A serine in a loop between two strands of the target sat at the centre of this site, hydrogen-bonded to an arginine and an aspartate of the binder. The target was an HTH crp-type domain-containing protein from Spirochaetota, and the binder an antibody Fv.

Target: MIGDFQKSIVIESAETKILNYLKWVSIKHGQIKSGVFMIPRRHTQEEIADFLSLSRETVTKTMHHLKETGILTSISKDHYFADKELFEQKLSTIGGLVGLYGTDE

Starting design: VH: EVKLEESGGGLVQPGGSMKLSCVASRFTFSDYAMNWVRQSPEKGLEWVAQIIVFNGNVATHYAESVKGRFTISRDDSKSSVYLQMNNLRAEDTGIYYCTGELMRNWGQGTLVTVSA VL: DIVMTQAAPSVPVTPGESVSISCRSSKSLQFAPNINALYWFLQRPGQSPQLLIYRASIRASGVPDRFSGSGSGTAFTLRISRVEAEDVGVYYCMQDMEFPLTFGAGTKLELK

Structure prediction before any mutation:
């Protein structure tokens, strides 16, 4: 029973992994303008996939989904652009789930 | 809804000093920008200063006309932003507004008159 | 500094008409695909400025849909369809592409 809950924590959604990655990059290297985080593309889609234990296709598909929902306002050659309010709202939701299942980040 | 209220304006002689306050309801300043904007008949709306906190780091920015004379600061425990104004000049006369992020919310303004 | 130009200092209007207010910047305000660092404000008589539009085209919460913004780069337009008496006031554009943040001189919407 306990092991089943911890398996759930270990098996994060691709969306959760990618949102946390984008937040990490935004903290280290991001800028903000007109309520938009300008997040430099520090890594290729393949490198991100390797970091997060995802396929490159899954990373690309998930970034597209984030764009469709408006969390990413756009994606360019050099930057991801995120709506600050929507991005932070979404992060606060997944942060609660992490706190429920464990303390390791 | 965030509400902003400015205070501390009044009449001051050239060369004098004044401190403006802006009190905000119902928000934290973490990762949030606050601005001072002034308005006069001669210059219209003029941005004065910004304070922003991003991931624990504080940055301030100033219009060139006020650099070295004005200091923007914040006190999170009081949900307040301040504008310390030194060496005031006649051209600093105007209504001073504080505004939040994206300039969504504006206070009612406080009048500063710099006159002999 | 980026200069914001509103060429018309005033525009007369009859309630029910549609009007457009123009703003130009001395430098491109586009910092991302389809995202421009441009704001529109209305200041009604005796009131503080009110945000109408940000990122050139996004209406702020509570702003009626008869207000719309368009444009990109260096040329921007605020359109007001079916003007109402409460729309009278001064309209300002502003940029946050670079510090210092700068405003246009304003365009006053007046009743005929």
């Amino acid at each position: 029973m306990i092991g089943d809950f911890q398996k759930s924590i270990v098996i994060e959604s691709a969306e959760t992994k990618i949102l946390n990655y984008l937040k990490w990059v935004s903290i280290k290297h991001g800028q903000i303008k007109s309520g938009v985080f300008m997040i430099p593309r520090r890594h290729t889609q393949e490198e991100i996939a390797d970091f997060l234990s995802l396929s490159r296709e899954t990373v690309t598909k998930t970034m597209h989904h984030l764009k469709e929902t408006g969390i990413l306002t756009s994606i360019s050659k050099d930057h991801y652009f995120a709506d600050k309010e929507l991005f932070e709202q979404k992060l606060s939701t997944i942060g609660g789930l992490v706190g429920l299942y464990g303390t390791d980040e | 809804e965030v509400k902003l209220e400015e205070s501390g304006g009044g009449l001051v002689q050239p060369g004098g000093s004044m401190k403006l306050s802006c009190v905000a309801s119902r928000f934290t300043f973490s990762d949030y920008a606050m601005n001072w904007v002034r308005q006069s008949p001669e210059k219209g709306l003029e941005w004065v200063a910004q304070i922003i906190v991003f991931n624990g780091n504080v940055a301030t920015h100033y219009a060139e006309s006020v650099k070295g004379r004005f200091t923007i600061s914040r006190d999170d425990s009081k949900s307040s932003v301040y504008l310390q104004m030194n060496n005031l000049r006649a051209e600093d006369t105007g209504i001073y507004y504080c505004t939040g992020e994206l300039m969504r919310n504006w206070g009612q303004g406080t009048l500063v008159t710099v006159s002999a | 500094d980026i200069v914001m130009t509103q060429a018309a200092p005033s525009v007369p209007v009859t309630p029910g008409e549609s009007v457009s207010i123009s703003c130009r910047s001395s430098k491109s305000l586009q910092f991302a695909p389809n995202i421009n660092a441009l704001y529109w404000f209305l200041q009604r008589p005796g009131q503080s400025p009110q945000l109408l539009i940000y990122r050139a085209s996004i209406r702020a919460s509570g702003v009626p849909d008869r207000f719309s913004g368009s444009g990109s780069g260096t040329a921007f337009t605020l359109r007001i369809s079916r003007v109402e008496a409460e729309d009278v006031g001064v309209y300002y554009c502003m940029q946050d592409m670079e510090f210092p943040l700068t405003f246009g001189a304003g365009t006053k919407l007046e009743l005929k």

All structures and binding outcomes here were computer predictions, not measurements. Numbering runs sequentially along each chain; binder residues carry VH or VL, and unprefixed residues belong to the target.

The serine, Ser34, was held by VL Arg55 and VL Asp96. Nearby, CDR-L1 lay against Phe81, CDR-H2 met Ile27 and Phe37, and CDR-H3 formed salt bridges with Lys84 and Glu85.

## Variant 1: Two nonpolar contacts

VH F54N/VL A32M replaced a ring resting on Ser26 and Phe37 and a methyl group against Phe81. The pair severely compromised predicted affinity. No reliable complex emerged, so lost aromatic packing and crowding at Phe81 both remained possible causes.

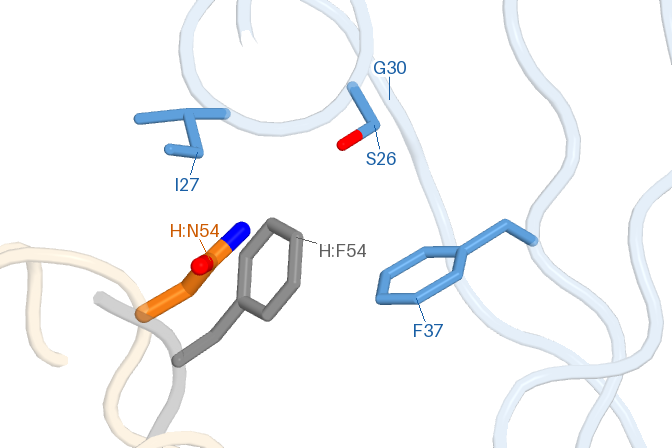
VH F54N near Ser26, Ile27 and Phe37, with the old side chain gray, the new one orange and target residues blue. Only one of the repeated predictions is pictured each time, with dashes for its possible hydrogen bonds; the text follows the consensus of the predictions, so the two can differ.

## Variant 2: Glycine out, glycine in

VH G56L/VL A32G changed a glycine with no lasting target contact and the alanine against Phe81. According to the model, this likely enhanced binding, and both changes were carried forward. VH Leu56 made no stable contact either, while VL Gly32 only grazed Phe81 and VL Ile35 now packed against it. Removing the methyl may have let CDR-L1 settle better, though neither change was tested alone.

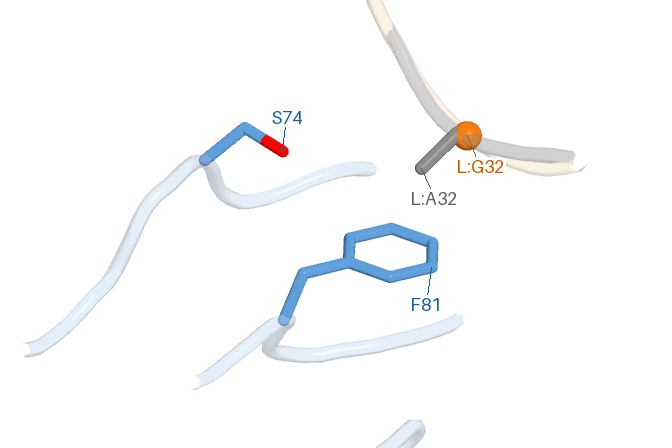
VL A32G beside Ser74 and Phe81.

## Variant 3: Conservative polar swaps

VH N55Q/VL D96N lengthened an amide bonded to the Ile27 backbone and neutralized a carboxylate bonded to the backbone and side chain of Ser34. The modelled complex formed far less readily than with the best design so far. Its geometry was uncertain, but hydrogen bonds depend on distance and donor-acceptor pairing, which even these modest swaps could have upset.

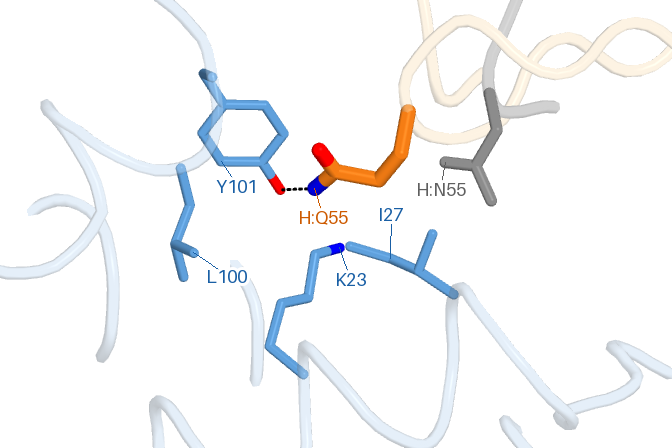
VH N55Q near Lys23, Ile27 and Leu100.

## Variant 4: Charge in CDR-H1

VH F27K/S30K/D31N replaced two residues without stable target contacts and an aspartate that brushed Lys84. The set was predicted to benefit binding and became part of the best design so far. VH Lys30 reached Gly102 and Asp104, VH Asn31 grazed Tyr101 and Gly102, and VH Phe54 gained contact with Ile32; VH Lys27 found no steady partner. A more positive loop plausibly suited acidic Asp104, although the credit belonged to the changes jointly.

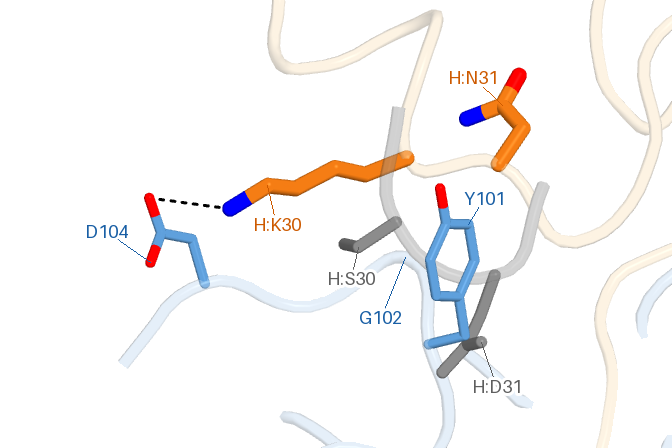
VH S30K/D31N beside Tyr101, Gly102 and Asp104.

## Variant 5: Around the serine loop

VL F31L/D96R replaced a ring spanning Lys33, Ser34, Val36, Met38 and Phe81, along with the aspartate holding Ser34. Against the best design so far, this variant was predicted to bind much more weakly. It could not be placed reliably. Leucine may have covered too little surface, or arginine failed to replace a hydrogen-bond acceptor.

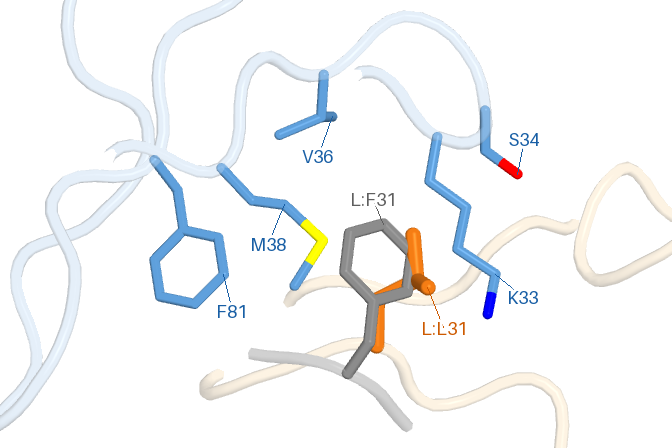
VL F31L among Lys33, Ser34, Val36, Met38 and Phe81.

## Variant 6: Arginine and serine

VH N55R/VL G32S altered the asparagine bonded to Ile27 and the glycine skimming Phe81. Together they sharply reduced computed affinity. VH Arg55 still touched Ile27 but lacked the hydrogen bond. VL Ser32 met Phe81, yet VL Pro33 lost Ser76 and Phe81, and VH Phe54 lost Ile32. The new packing apparently did not repay these losses.

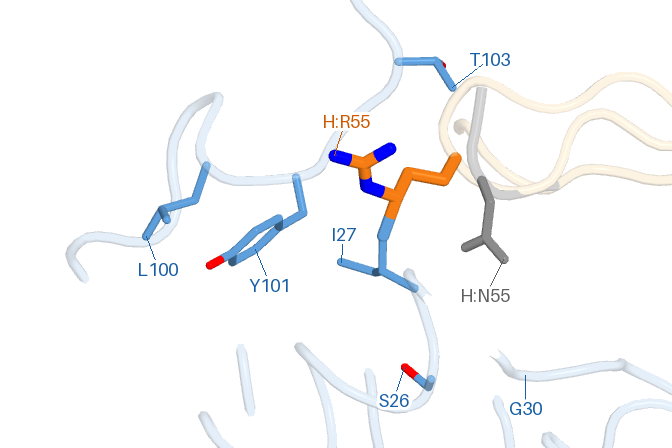
VH N55R near Ile27, Leu100 and Tyr101.

## Variant 7: A more negative VH

VH R26Y/N55D replaced an arginine salt-bridged to Asp104 and the asparagine at Ile27. The model indicated that this likely diminished binding. The binder shifted, with VH Asp55 pairing with Lys23, VH Tyr26 holding no contact and VH Phe54 leaving Ile32. One new salt bridge seemingly could not replace both the old one and the backbone hydrogen bond.

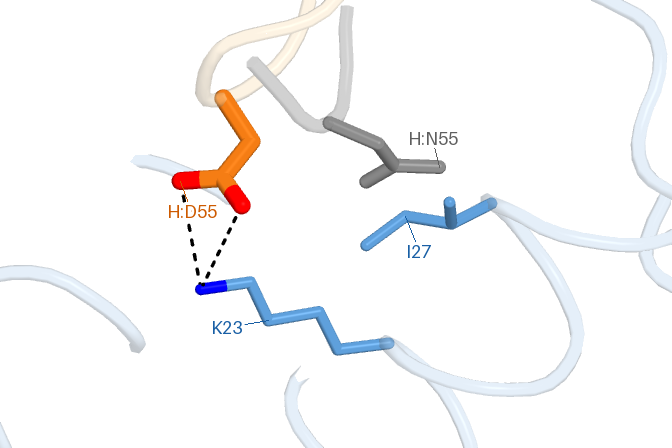
VH N55D near Lys23 and Ile27, with the old binder laid onto the new pose.

## Variant 8: Side-chain size

VH L102G/VL G32D/VL I35F removed the leucine against Ser34 and enlarged two residues facing Phe81. With these changes, the complex was predicted to form much less readily. No dependable structure showed why; a cavity beside Ser34, or added charge and bulk beside Phe81, could have contributed.

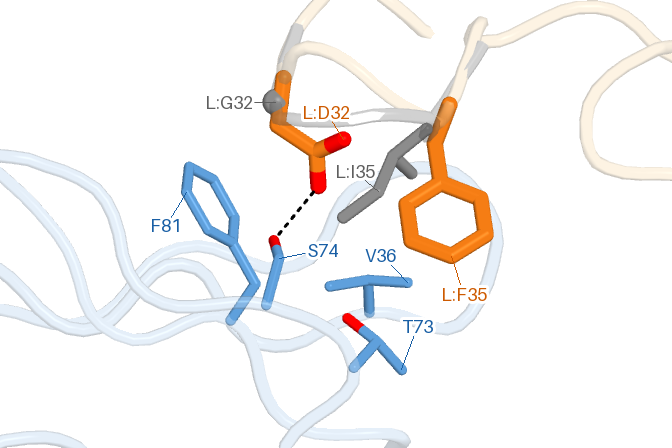
VL G32D/I35F near Val36, Ser74 and Phe81.

## Variant 9: Three new charges

VH N55D/VL G32K/VL P33E replaced the asparagine at Ile27, the glycine by Phe81 and a proline lying on Ser74, Ser76 and Phe81. The combination was predicted to be highly detrimental. The binding arrangement was unresolved. Charges may have suited the Phe81 surface poorly, and losing proline may have loosened CDR-L1.

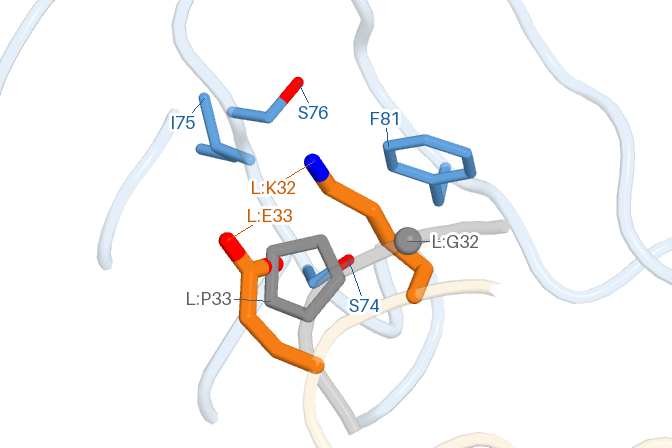
VL G32K/P33E near Ser74, Ser76 and Phe81.

## Variant 10: Tryptophans and a charge reversal

VL F31W/R55E/D96W changed three partners of Ser34, including the arginine that bonded to the Ser34 and Gly35 backbone, lay against Val36 and paired with Asp83. The variant was expected to bind far more weakly than the best design so far. No trustworthy complex resulted. Glutamate could have repelled Asp83, and the tryptophans could have crowded the serine loop.

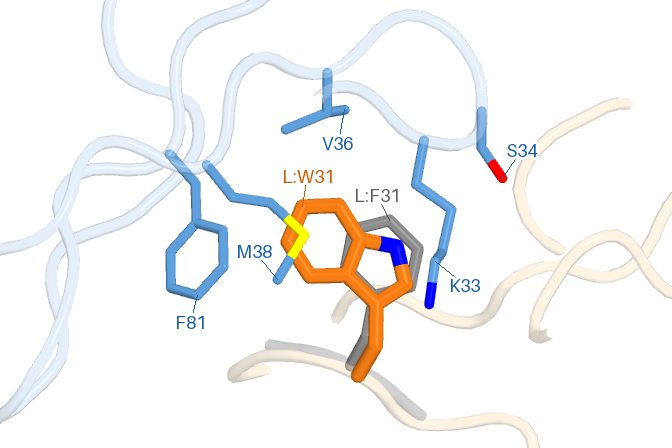
VL F31W near Lys33, Val36 and Met38, with the variant laid onto the earlier pose.

## Variant 11: Redistributing polar groups

VH N55L/VL P33H/VL M97Q changed the asparagine at Ile27, the proline over Ser74, Ser76 and Phe81, and a methionine whose backbone bonded to Lys33. The set compromised predicted affinity. VH Leu55 touched Ile27 and Leu100 without a hydrogen bond, and VL His33 kept only Ser76. These losses apparently outweighed new hydrogen bonds from VL Gln97 to Lys33 and from the VL Gly32 backbone to Ser74.

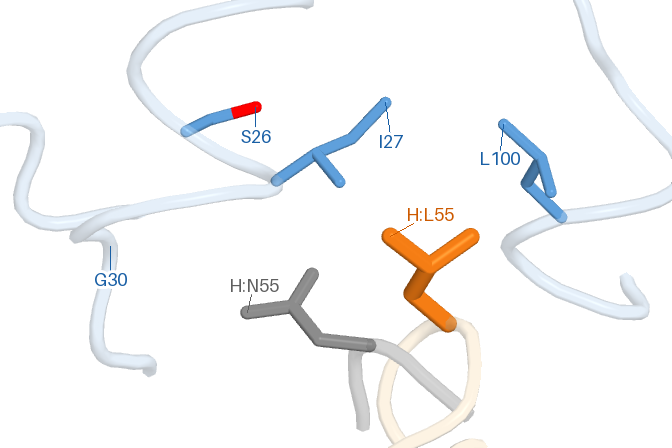
VH N55L beside Ile27 and Leu100.

## Variant 12: Aromatic exchanges

VH F29Y/VH Y32F/VL R55Y changed a phenylalanine without a regular target partner, a tyrosine against Ile32 and Lys84, and the arginine linking the serine loop to Asp83. By the model's account, binding likely fell steeply. The contacts were uncertain, but tyrosine's inability to form the Asp83 salt bridge offered one explanation.

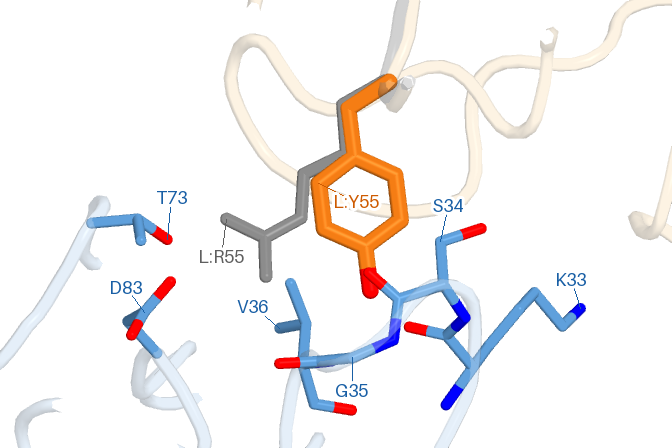
VL R55Y near Ser34, Gly35 and Asp83, with the variant laid onto the earlier pose.

## Variant 13: Lysine and methionine

VL R55K/D96M replaced both side chains that hydrogen-bonded to Ser34. The computed complex then formed far less readily, with no well-defined arrangement. Lysine kept the charge but lacked arginine's spread of donors, while methionine had no carboxylate; either could have released the loop.

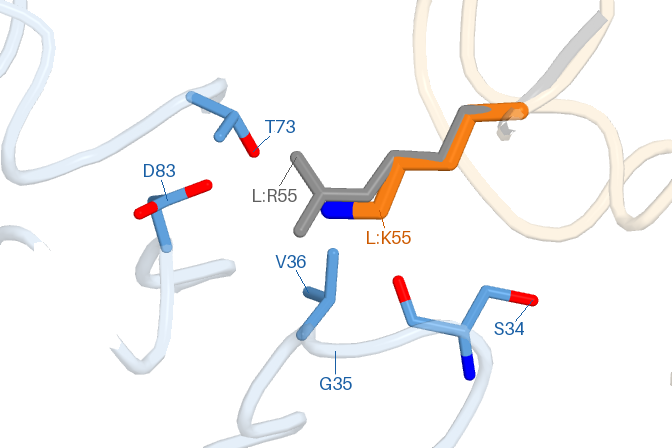
VL R55K near Ser34, Gly35 and Asp83, with the variant laid onto the earlier pose.

## Variant 14: Redistributing bulk

VH Y32T/F54W/L102S changed the tyrosine on Ile32 and Lys84, the phenylalanine on Gly30, Gln31, Ile32 and Phe37, and the leucine on Ser34. This was predicted to be strongly detrimental. VH Trp54 kept most of the packing and reached Tyr101, but VH Thr32 lost its partners and VH Ser102 only brushed Ser34 and Gly35. The shorter side chains probably left gaps.

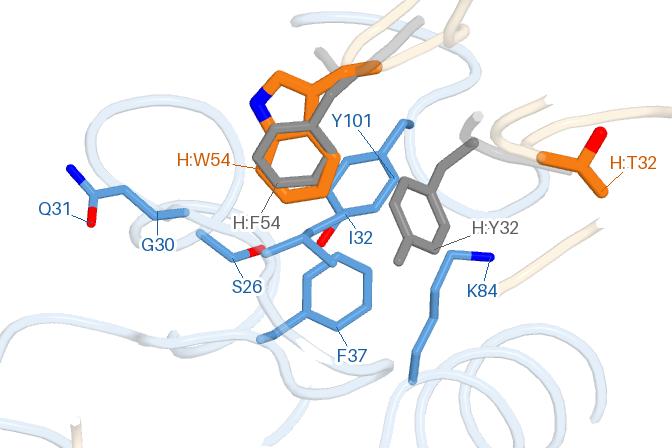
VH Y32T/F54W near Ile32, Phe37, Lys84 and Tyr101.

## Variant 15: Tyrosine and glycine

VH F54Y/VL I35G added a hydroxyl to the ring on Gly30, Gln31, Ile32 and Phe37 and removed the isoleucine against Phe81. Modelled binding was much weaker than for the best design so far. VH Tyr54 lay on Ile27 and Phe37, and VL Gly35 held no contact. The hydroxyl may have displaced the ring while Phe81 lost cover.

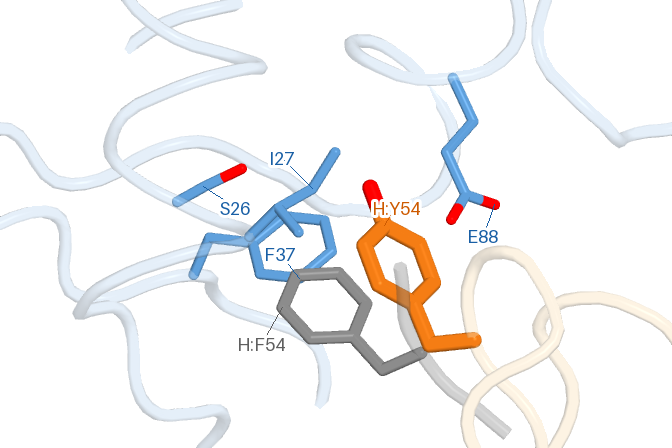
VH F54Y near Ile27 and Phe37, with the old binder laid onto the new pose.

## Variant 16: Smaller side chains

VH Y32S/VH F54L/VL D96S trimmed both rings touching Ile32 and the aspartate holding Ser34. The changes greatly compromised predicted affinity. VH Ser32 lost contact, VH Leu54 merely grazed Gly30 and Ile32, and VL Ser96 bonded to the Ser34 side chain but not its backbone. The replacements seemed too short to fill their places.

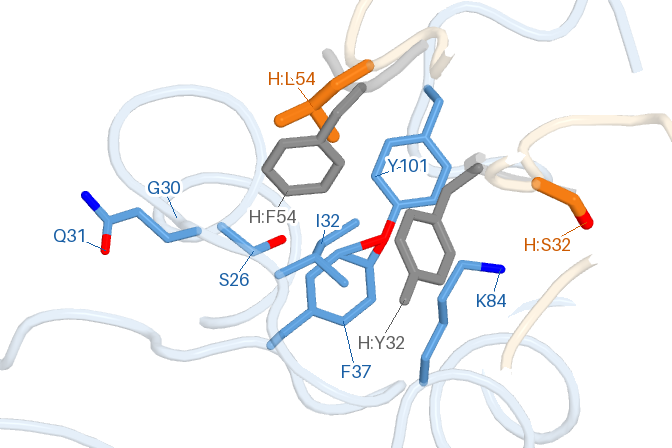
VH Y32S/F54L near Gly30, Ile32, Phe37 and Lys84.

## Variant 17: Beside two target lysines

VH F54N/VH E101W/VL M97D replaced the ring on Ile32 and Phe37, the glutamate paired with Lys84 and the methionine at Lys33. The model suggested that binding likely diminished. VH Asn54 only skimmed Tyr101. VH Trp101 covered Ile32, Gly35 and Lys84 without the salt bridge, while VL Asp97 added one to Lys33. These new contacts may have partly offset the missing ring.

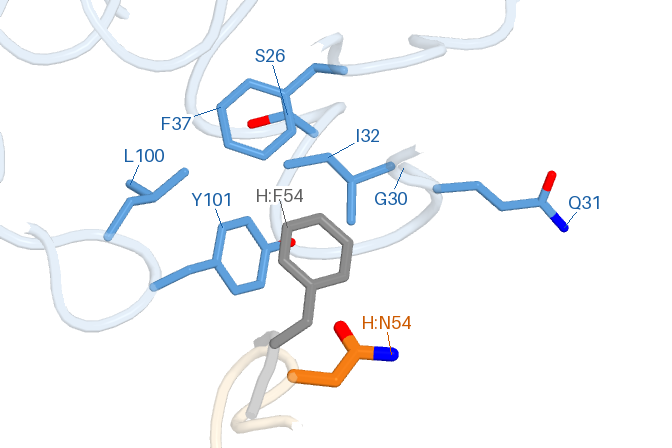
VH F54N near Ile32, Phe37 and Tyr101.

## Variant 18: Two arginines

VH R26L/VL R55I put nonpolar residues in place of the arginines paired with Asp104 and Asp83. The complex was expected to form less readily. VH Leu26 had no stable partner, and VL Ile55 lay against Ser34 and Val36 without polar bonds. Added packing on Gly35 and a VL Pro33 backbone bond to Ser74 apparently fell short of compensating.

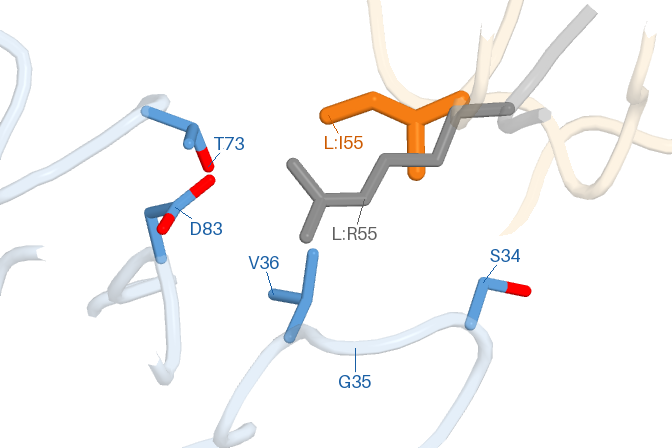
VL R55I near Ser34, Val36 and Asp83.

## What the predictions favored

The best design overall was variant 4, carrying VH F27K/S30K/D31N/G56L and VL A32G. It was predicted to bind far better than the start, with moderate confidence in its interface.

Final design: VH: EVKLEESGGGLVQPGGSMKLSCVASRKTFKNYAMNWVRQSPEKGLEWVAQIIVFNLNVATHYAESVKGRFTISRDDSKSSVYLQMNNLRAEDTGIYYCTGELMRNWGQGTLVTVSA VL: DIVMTQAAPSVPVTPGESVSISCRSSKSLQFGPNINALYWFLQRPGQSPQLLIYRASIRASGVPDRFSGSGSGTAFTLRISRVEAEDVGVYYCMQDMEFPLTFGAGTKLELK

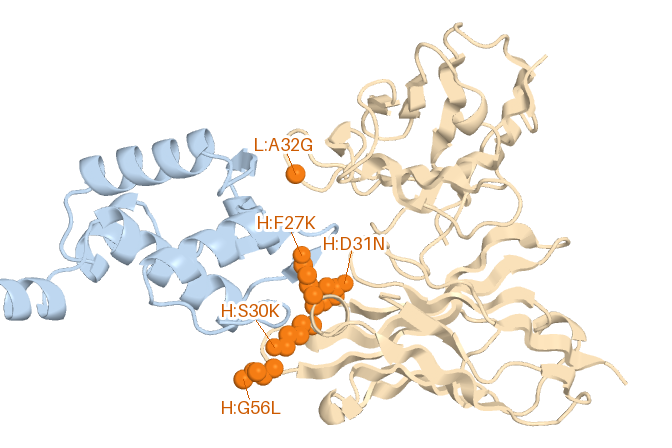
The final complex, with the target pale blue, the binder pale orange and side chains that differ from the start as orange spheres.

Because every variant combined changes, preferences at single positions remained inferences. At the serine loop, the predictions favored a precise polar grip: VL Arg55 donating hydrogen bonds to the Ser34 and Gly35 backbone while pairing with Asp83, and VL Asp96 accepting them from Ser34. VL Phe31 and VH Leu102 supplied nonpolar cover, and the VL Met97 backbone held Lys33.

Around Ile32 and Phe37, they favored the aromatic rings of VH Tyr32 and VH Phe54, flanked by the short amide of VH Asn55 at Ile27 and acidic VH Glu101 at Lys84. Phe81 was best met by compact, uncharged VL Gly32, VL Pro33 and VL Ile35, and Asp104 by basic VH Arg26 and VH Lys30. The predictions disfavored shrinking the packing residues, adding bulk or charge beside Phe81, and trading hydrogen bonds to the target's backbone for contacts elsewhere.